Side-chain swaps in a nanobody designed against 2-aminomuconate deaminase

Target, bacterial 2-aminomuconate deaminase: MTAADIQIYNPDALGAPLGQYTHVTRVKASEFLFIAGMLSADPDGNVVGERDFDAQCTQVFANLHAALRSADADWSNVVQFTTYMVHSQSIPEFMAYRLREFPKMFPDGKYPPNTLLLVDRLVQEPFLVEVQTIAAV

Starting nanobody, numbered sequentially: EVQLVESGGGLVQAGGSLRLSCAASGFTGEFIASYWYRQAPGKQRVVVASIDKDGDTYYSNSVKGRFTISRDNAKNTVYLQMNSLKPEDTAVYYCARLEWSGGRLYGHWGQGTQVTVSS

Folding the sequences together gives this model.
Amino acid sequence: MTAADIQIYNPDALGAPLGQYTHVTRVKASEFLFIAGMLSADPDGNVVGERDFDAQCTQVFANLHAALRSADADWSNVVQFTTYMVHSQSIPEFMAYRLREFPKMFPDGKYPPNTLLLVDRLVQEPFLVEVQTIAAV
Amino acid sequence: EVQLVESGGGLVQAGGSLRLSCAASGFTGEFIASYWYRQAPGKQRVVVASIDKDGDTYYSNSVKGRFTISRDNAKNTVYLQMNSLKPEDTAVYYCARLEWSGGRLYGHWGQGTQVTVSS
């Protein structure tokens, strides 16, 4: 289930992206999946990995993968991430998480664009990271 | 002043080996990761290997099993051992370094070193 035509593009004028993202993704697709921001919550709504940023990233991306799989999509269908975090000191931890884990999720090196923002807080105070995703099928 | 200086590039025959070095100086922040990128003529600059502060490494599929990234913290130097070189490995190789300092993420690039692999 990978019918969408997804092309990554890094214009010379912007310089090479340093890290696990790309500048632009050009897409031809028949359908798009707009996936709500995923938080580090289990199916009962409990916070997983309180005060543990890496564990929260793991749960967030596990939840996101479950959402993708429910629509017969996978990481290769992702066209954009938006990442919300609450502590600037978590930025290096997120970079380390992506360096370790994104090659497993995106083995061809086709990383989607990402926006990373700091916000005052997420919907519940123990959440440290939220990832909103768009995918194409 | 911060600097990344690549060395060790050159002309090598297919099947040969090269070791690239990336010497860092002037850096005062927290090391996050180092990368080797390459850019072949007419192509985009792409990552081929990386190593982070915890020692975790990544390799692109095109170099996995042939290239090895390593870091010598005492010398503040990152290496790329390139074995079983192929003509398609011909490119300018760039090191890059990501640091955290003063609440900001900083990326730095070296000037590049040419690797040419002949048949």
């Amino acid at each position: 289930m990978t019918a969408a035509d997804i092309q990554i593009y890094n214009p010379d004028a912007l310089g090479a992206p340093l890290g696990q993202y790309t500048h632009v993704t050009r897409v031809k697709a028949s359908e798009f999946l707009f996936i709500a921001g995923m938080l580090s919550a289990d199916p009962d709504g409990n916070v997983v990995g309180e005060r543990d940023f890496d564990a929260q990233c793991t749960q967030v991306f596990a939840n996101l993968h479950a959402a993708l799989r429910s629509a017969d999509a996978d990481w290769s269908n992702v066209v954009q991430f938006t990442t919300y975090m609450v502590h600037s000191q978590s930025i290096p931890e997120f970079m380390a998480y992506r360096l370790r884990e994104f090659p497993k999720m995106f083995p061809d090196g086709k990383y989607p664009p990402n926006t990373l923002l700091l916000v005052d807080r997420l919907v519940q105070e123990p959440f440290l990271v939220e990832v909103q995703t768009i995918a194409a099928v | 002043e911060v600097q990344l200086v690549e060395s060790g590039g050159g002309l090598v025959q297919a099947g040969g080996s090269l070791r690239l070095s990336c010497a860092a100086s002037g850096f005062t922040g927290e090391f996050i990761a180092s990368y080797w990128y390459r850019q072949a003529p007419g192509k985009q600059r792409v990552v081929v290997a990386s190593i982070d502060k915890d020692g975790d490494t990544y390799y692109s599929n095109s170099v996995k099993g042939r290239f090895t990234i390593s870091r010598d913290n005492a010398k503040n130097t990152v290496y790329l051992q390139m074995n079983s070189l192929k003509p398609e490995d011909t490119a300018v190789y760039y090191c890059a370094r990501l640091e955290w300092s003063g609440g900001r993420l900083y990326g730095h690039w070296g000037q590049g070193t040419q690797v040419t692999v002949s048949s």

All structures and outcomes described here were predicted rather than measured, and real binding may differ.

1. The first variant carried Tyr58Ala in the binder's CDR2, where the tyrosine lay against target Pro103. The swap was predicted to stabilize the complex, and this variant became the template, the best design so far and the basis for comparison. Alanine still touched Pro103, suggesting that a methyl group sufficed and the aromatic ring was dispensable.

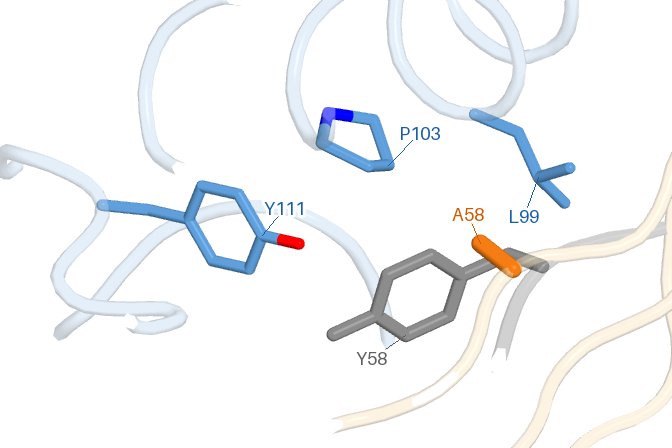
Tyr58Ala, with the old side chain in gray, the new one in orange, and target Leu99, Pro103 and Tyr111 in blue. Dashes in these pictures mark polar contacts in a single prediction; the discussion ignores those that don't recur across predictions.

2. Trp100Glu replaced a CDR3 tryptophan that rested on Ser88, Ile91 and Pro92 of a target helix. Strong destabilization was predicted, and the template was kept. The binder could no longer be placed reliably, probably because a charged carboxylate was a poor substitute for a broad ring on this largely nonpolar surface.

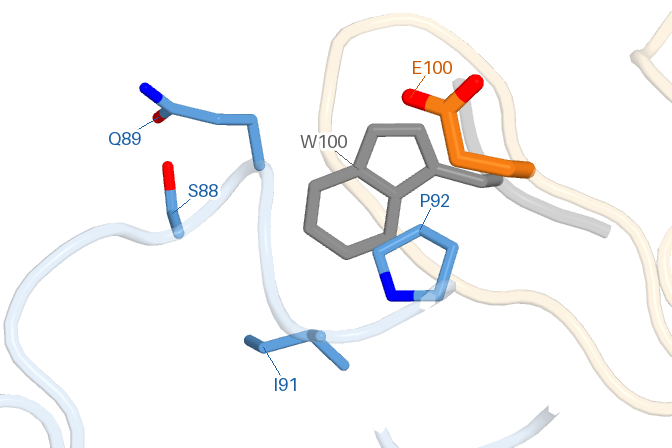
Trp100Glu with target Ser88, Gln89, Ile91 and Pro92.

3. Lys53Tyr + Trp100Ile changed a CDR2 lysine with no consistent target contact, along with the tryptophan covering target Ser88, Ile91 and Pro92. The pair was predicted to destabilize the complex greatly and was discarded. No dependable binding geometry emerged. Loss of the indole ring would fit variant 2, although neither swap was tested alone.

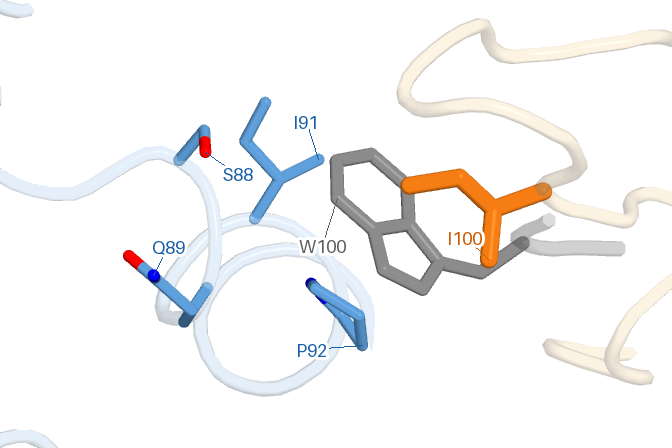
Trp100Ile beside target Ser88, Gln89, Ile91 and Pro92.

4. In CDR1, Ala33Val enlarged a residue that only grazed target Leu99. The complex was predicted to be less stable, so alanine stayed. Valine made fuller contact with Leu99, but its branched side chain may have crowded a leucine already contacted by binder Tyr35 and Asp52.

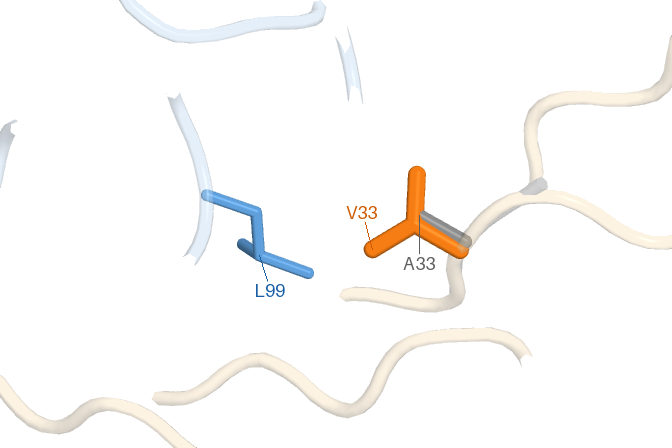
Ala33Val next to target Leu99.

5. Ala58Met lengthened the CDR2 side chain that touched target Pro103. The prediction was a large loss of stability, and the swap was dropped. The binder's placement became uncertain. Size alone could not explain this, since the larger tyrosine had been accommodated; methionine's shape or flexibility may have mattered.

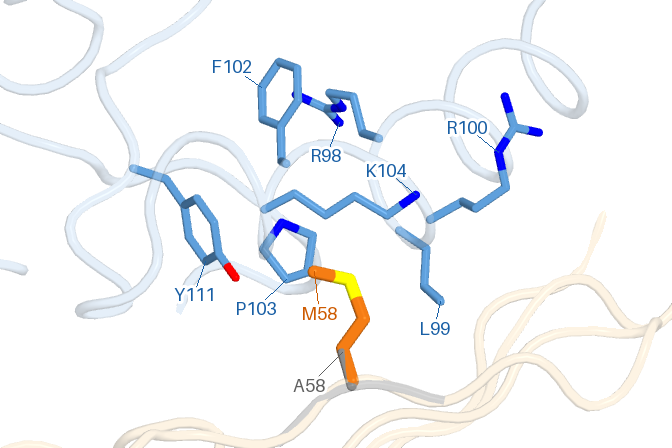
Ala58Met, overlaid on the earlier design's pose, with target Arg98, Leu99, Arg100, Phe102, Pro103, Lys104 and Tyr111.

6. Gly107Asp added an acidic side chain to CDR3, where glycine had brushed target Leu18. It was predicted to destabilize the complex and was not retained. Aspartate pressed against Leu18, plausibly losing contact with water around its charge while gaining no polar partner.

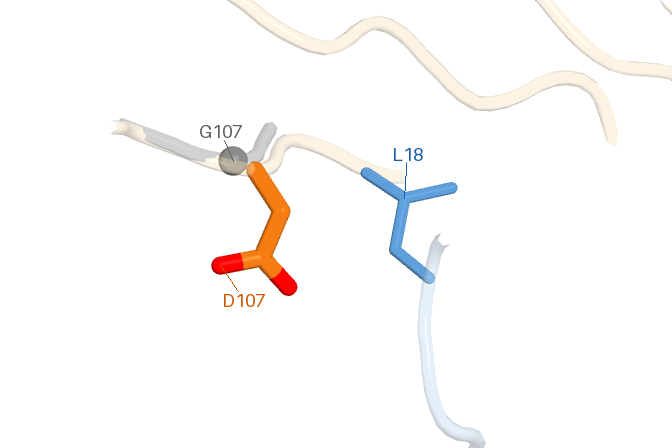
Gly107Asp beside target Leu18.

7. Asp56Asn removed the charge from a CDR2 residue lying against target Arg100. Predicted stability was essentially unchanged, and the template stood. Asparagine only skimmed target Leu99 and Arg100, which suggested that aspartate's charge had offered little net benefit despite the neighboring arginine.

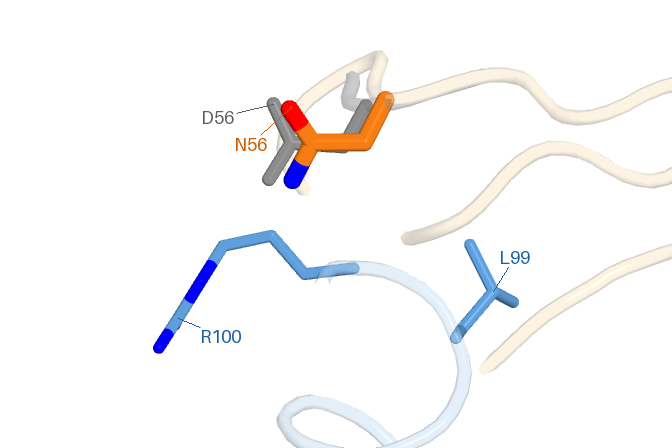
Asp56Asn with target Leu99 and Arg100.

8. Lys53Ile put a hydrophobic residue at a CDR2 position lacking a steady partner on the target. It was predicted neither to stabilize nor to destabilize the complex appreciably, and was left out. Isoleucine likewise found no partner, which probably explained the indifference, although binder Ile32 gained contact with target Met95.

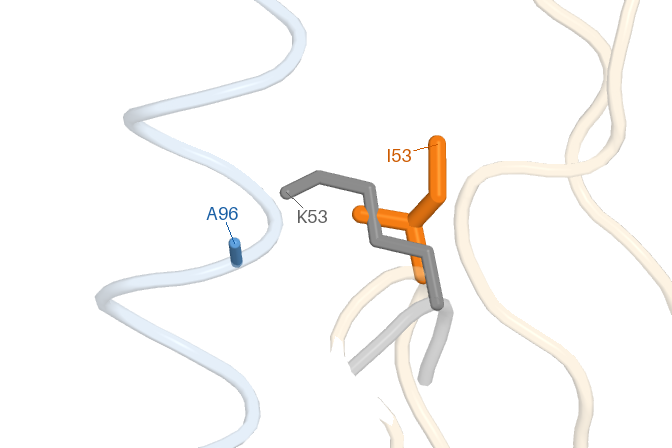
Lys53Ile with target Ala96.

9. Asp56Trp introduced a bulky ring where the CDR2 aspartate met target Arg100. This variant was predicted to destabilize the complex severely and was set aside. It yielded no trustworthy arrangement of the two proteins. A site that accepted the similarly sized aspartate and asparagine may have lacked room for an indole.

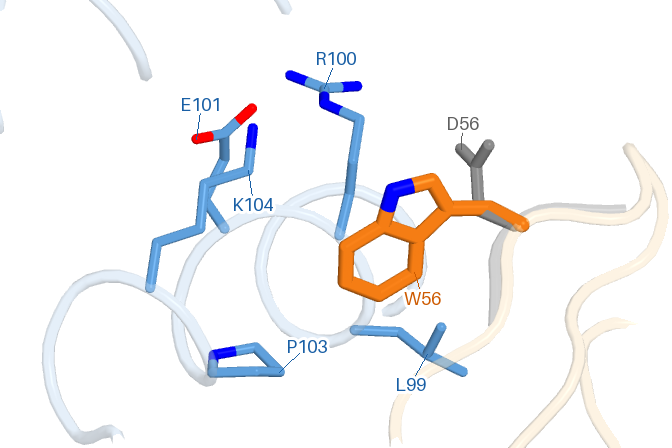
Asp56Trp, superimposed on the earlier design's pose, with target Leu99, Arg100, Glu101, Pro103 and Lys104.

10. Arg97Ser shortened a CDR3 residue in marginal contact with target Leu18. The modelled complex was about as stable as before, and arginine remained. Serine's contact with Leu18 was equally faint, so neither side chain appeared to contribute much to the interface.

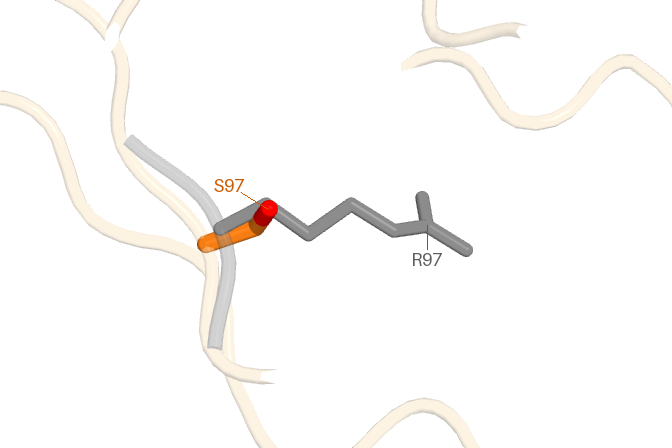
Arg97Ser, with no target residue near enough to be drawn.

11. Ala33Gly removed the methyl group from the CDR1 residue that lightly touched target Leu99. The swap was predicted to stabilize the complex and entered the template. Glycine still grazed Leu99, but contacts shifted elsewhere. Binder Ile32 and Val47 reached target Met95 and Tyr111, respectively, and binder Ser50 formed a hydrogen bond to the target's Leu99 backbone. Binder Tyr37 lost its packing against target Leu18, and binder Asn61 its hydrogen bond to the target's Pro107 backbone. The preference for glycine over alanine over valine suggested that less bulk let the surrounding surfaces settle together.

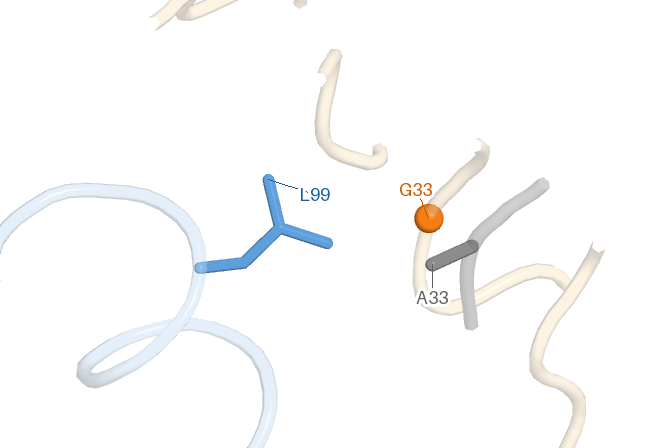
Ala33Gly next to target Leu99.

12. Leu105Ile moved the branch point of a CDR3 side chain resting on target Met95. Destabilization was predicted relative to the new template, which kept leucine. Isoleucine touched target Ile91 as well as Met95, and binder Tyr37 regained target Leu18, but binder Leu98 lost Met95. Branching nearer the backbone may have disturbed the loop's fit.

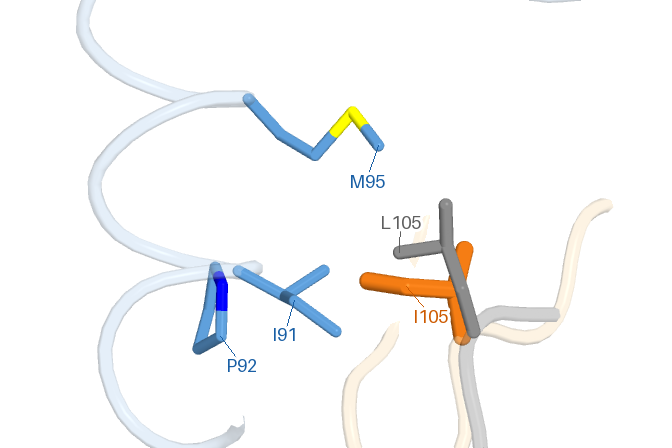
Leu105Ile with target Ile91, Pro92 and Met95.

13. Asp56Asn + Arg104Glu neutralized the CDR2 residue beside target Arg100 and reversed the charge of a CDR3 residue with no persistent target contact. Together they were predicted to stabilize the complex, and both were carried forward. Asn56 lay against Arg100, while Glu104 found no steady partner. Binder Leu105 gained target Ile91, whereas binder Ser50 and Leu98 lost their contacts with target Leu99 and Met95, respectively. These contacts did not readily explain the gain. Asp56Asn alone had been neutral, but on an earlier template, so neither swap could be credited separately.

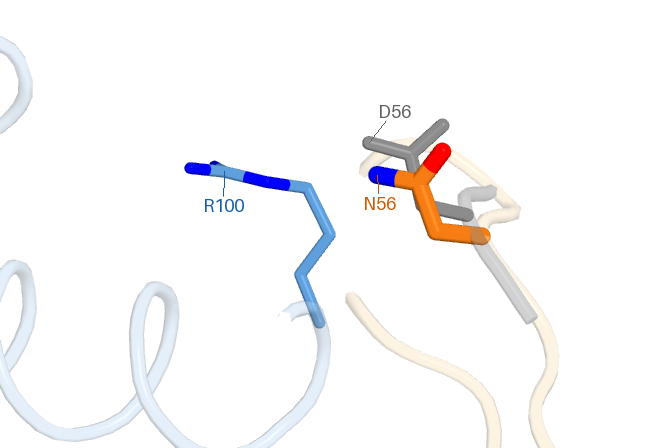
Asp56Asn beside target Arg100.

14. Leu105Pro replaced the CDR3 leucine that now spanned target Ile91 and Met95. A sharp fall in stability was predicted, and leucine was retained. Proline touched both residues too, and binder Ser50 regained contact with target Leu99. The cost may therefore have come from proline constraining the loop's backbone and removing an amide hydrogen.

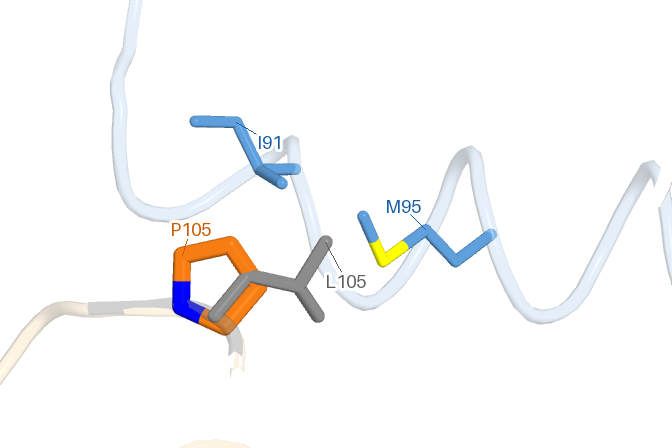
Leu105Pro with target Ile91 and Met95.

15. Asn56Gln + Gly107Trp extended the CDR2 amide lying on target Arg100 and replaced the CDR3 glycine at the edge of target Leu18. The combination was predicted to destabilize the complex strongly and was rejected. Gln56 kept Arg100, Trp107 covered target Leu18 and Gly19, and binder Leu98 recovered target Met95. However, binder Tyr35 lost Leu18 and Gly19, and binder Tyr37 lost its hydrogen bond to the target's Pro17 backbone. The tryptophan may have displaced these tyrosines, although a contribution from glutamine could not be excluded.

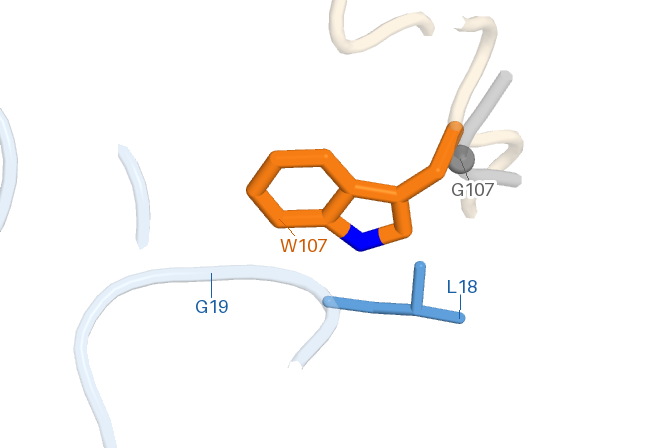
Gly107Trp with target Leu18 and Gly19.

16. Asp54Tyr altered a CDR2 residue that had no regular contact with the target. Predicted stability hardly moved, and the swap was not adopted. Tyrosine formed a hydrogen bond to target Glu93, which also gained a salt bridge with binder Lys53. These polar interactions may have done little more than replace interactions with water.

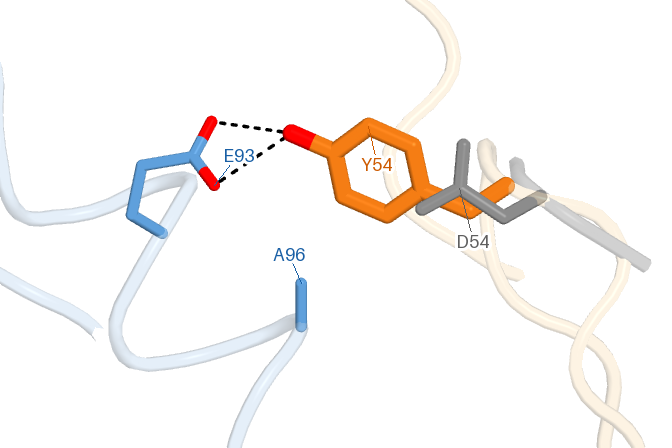
Asp54Tyr with target Glu93 and Ala96.

The best design overall was variant 13, which carried Ala33Gly + Asp56Asn + Tyr58Ala + Arg104Glu. Its complex was predicted to be far more stable than the starting one, and its interface was modelled with confidence.

Final sequence: EVQLVESGGGLVQAGGSLRLSCAASGFTGEFIGSYWYRQAPGKQRVVVASIDKDGNTAYSNSVKGRFTISRDNAKNTVYLQMNSLKPEDTAVYYCARLEWSGGELYGHWGQGTQVTVSS

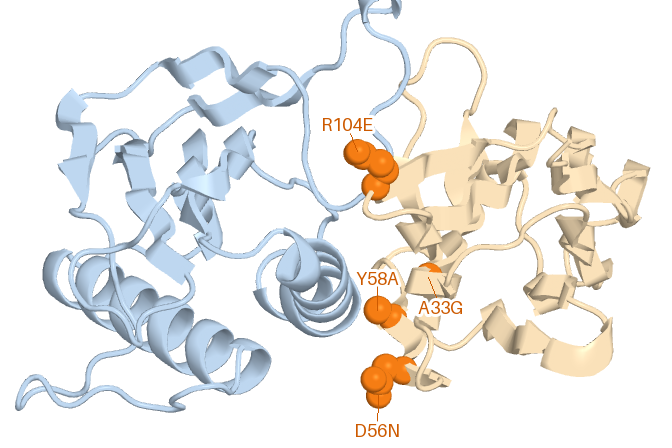
The whole final complex, with the target in pale blue, the binder in pale orange and side chains that differ from the start as orange spheres.

The predictions favored a binder that covered two target regions with aromatic and aliphatic side chains. At the target loop, binder Tyr35, Ala96, Leu98 and Trp109 surrounded Leu18. Hydrogen bonds joined binder Tyr35 to target Gln20, binder Tyr37 to the backbone of target Pro17 and Gly19, and binder Gln44 to target Asn10. Along the target's helical surface, binder Trp100, Ile32 and Leu105 covered the patch formed by Ile91, Pro92 and Met95, with tryptophan at 100 and leucine at 105 preferred over the alternatives tried.

Around this core, the favored binder residues were glycine at 33 and 107, alanine at 58, and a short polar side chain at 56, best as asparagine paired with Glu104. The predictions argued against removing the ring at 100, placing isoleucine or proline at 105, using methionine at 58, or adding bulk at 33, 56 or 107, even where the larger residue touched more of the target.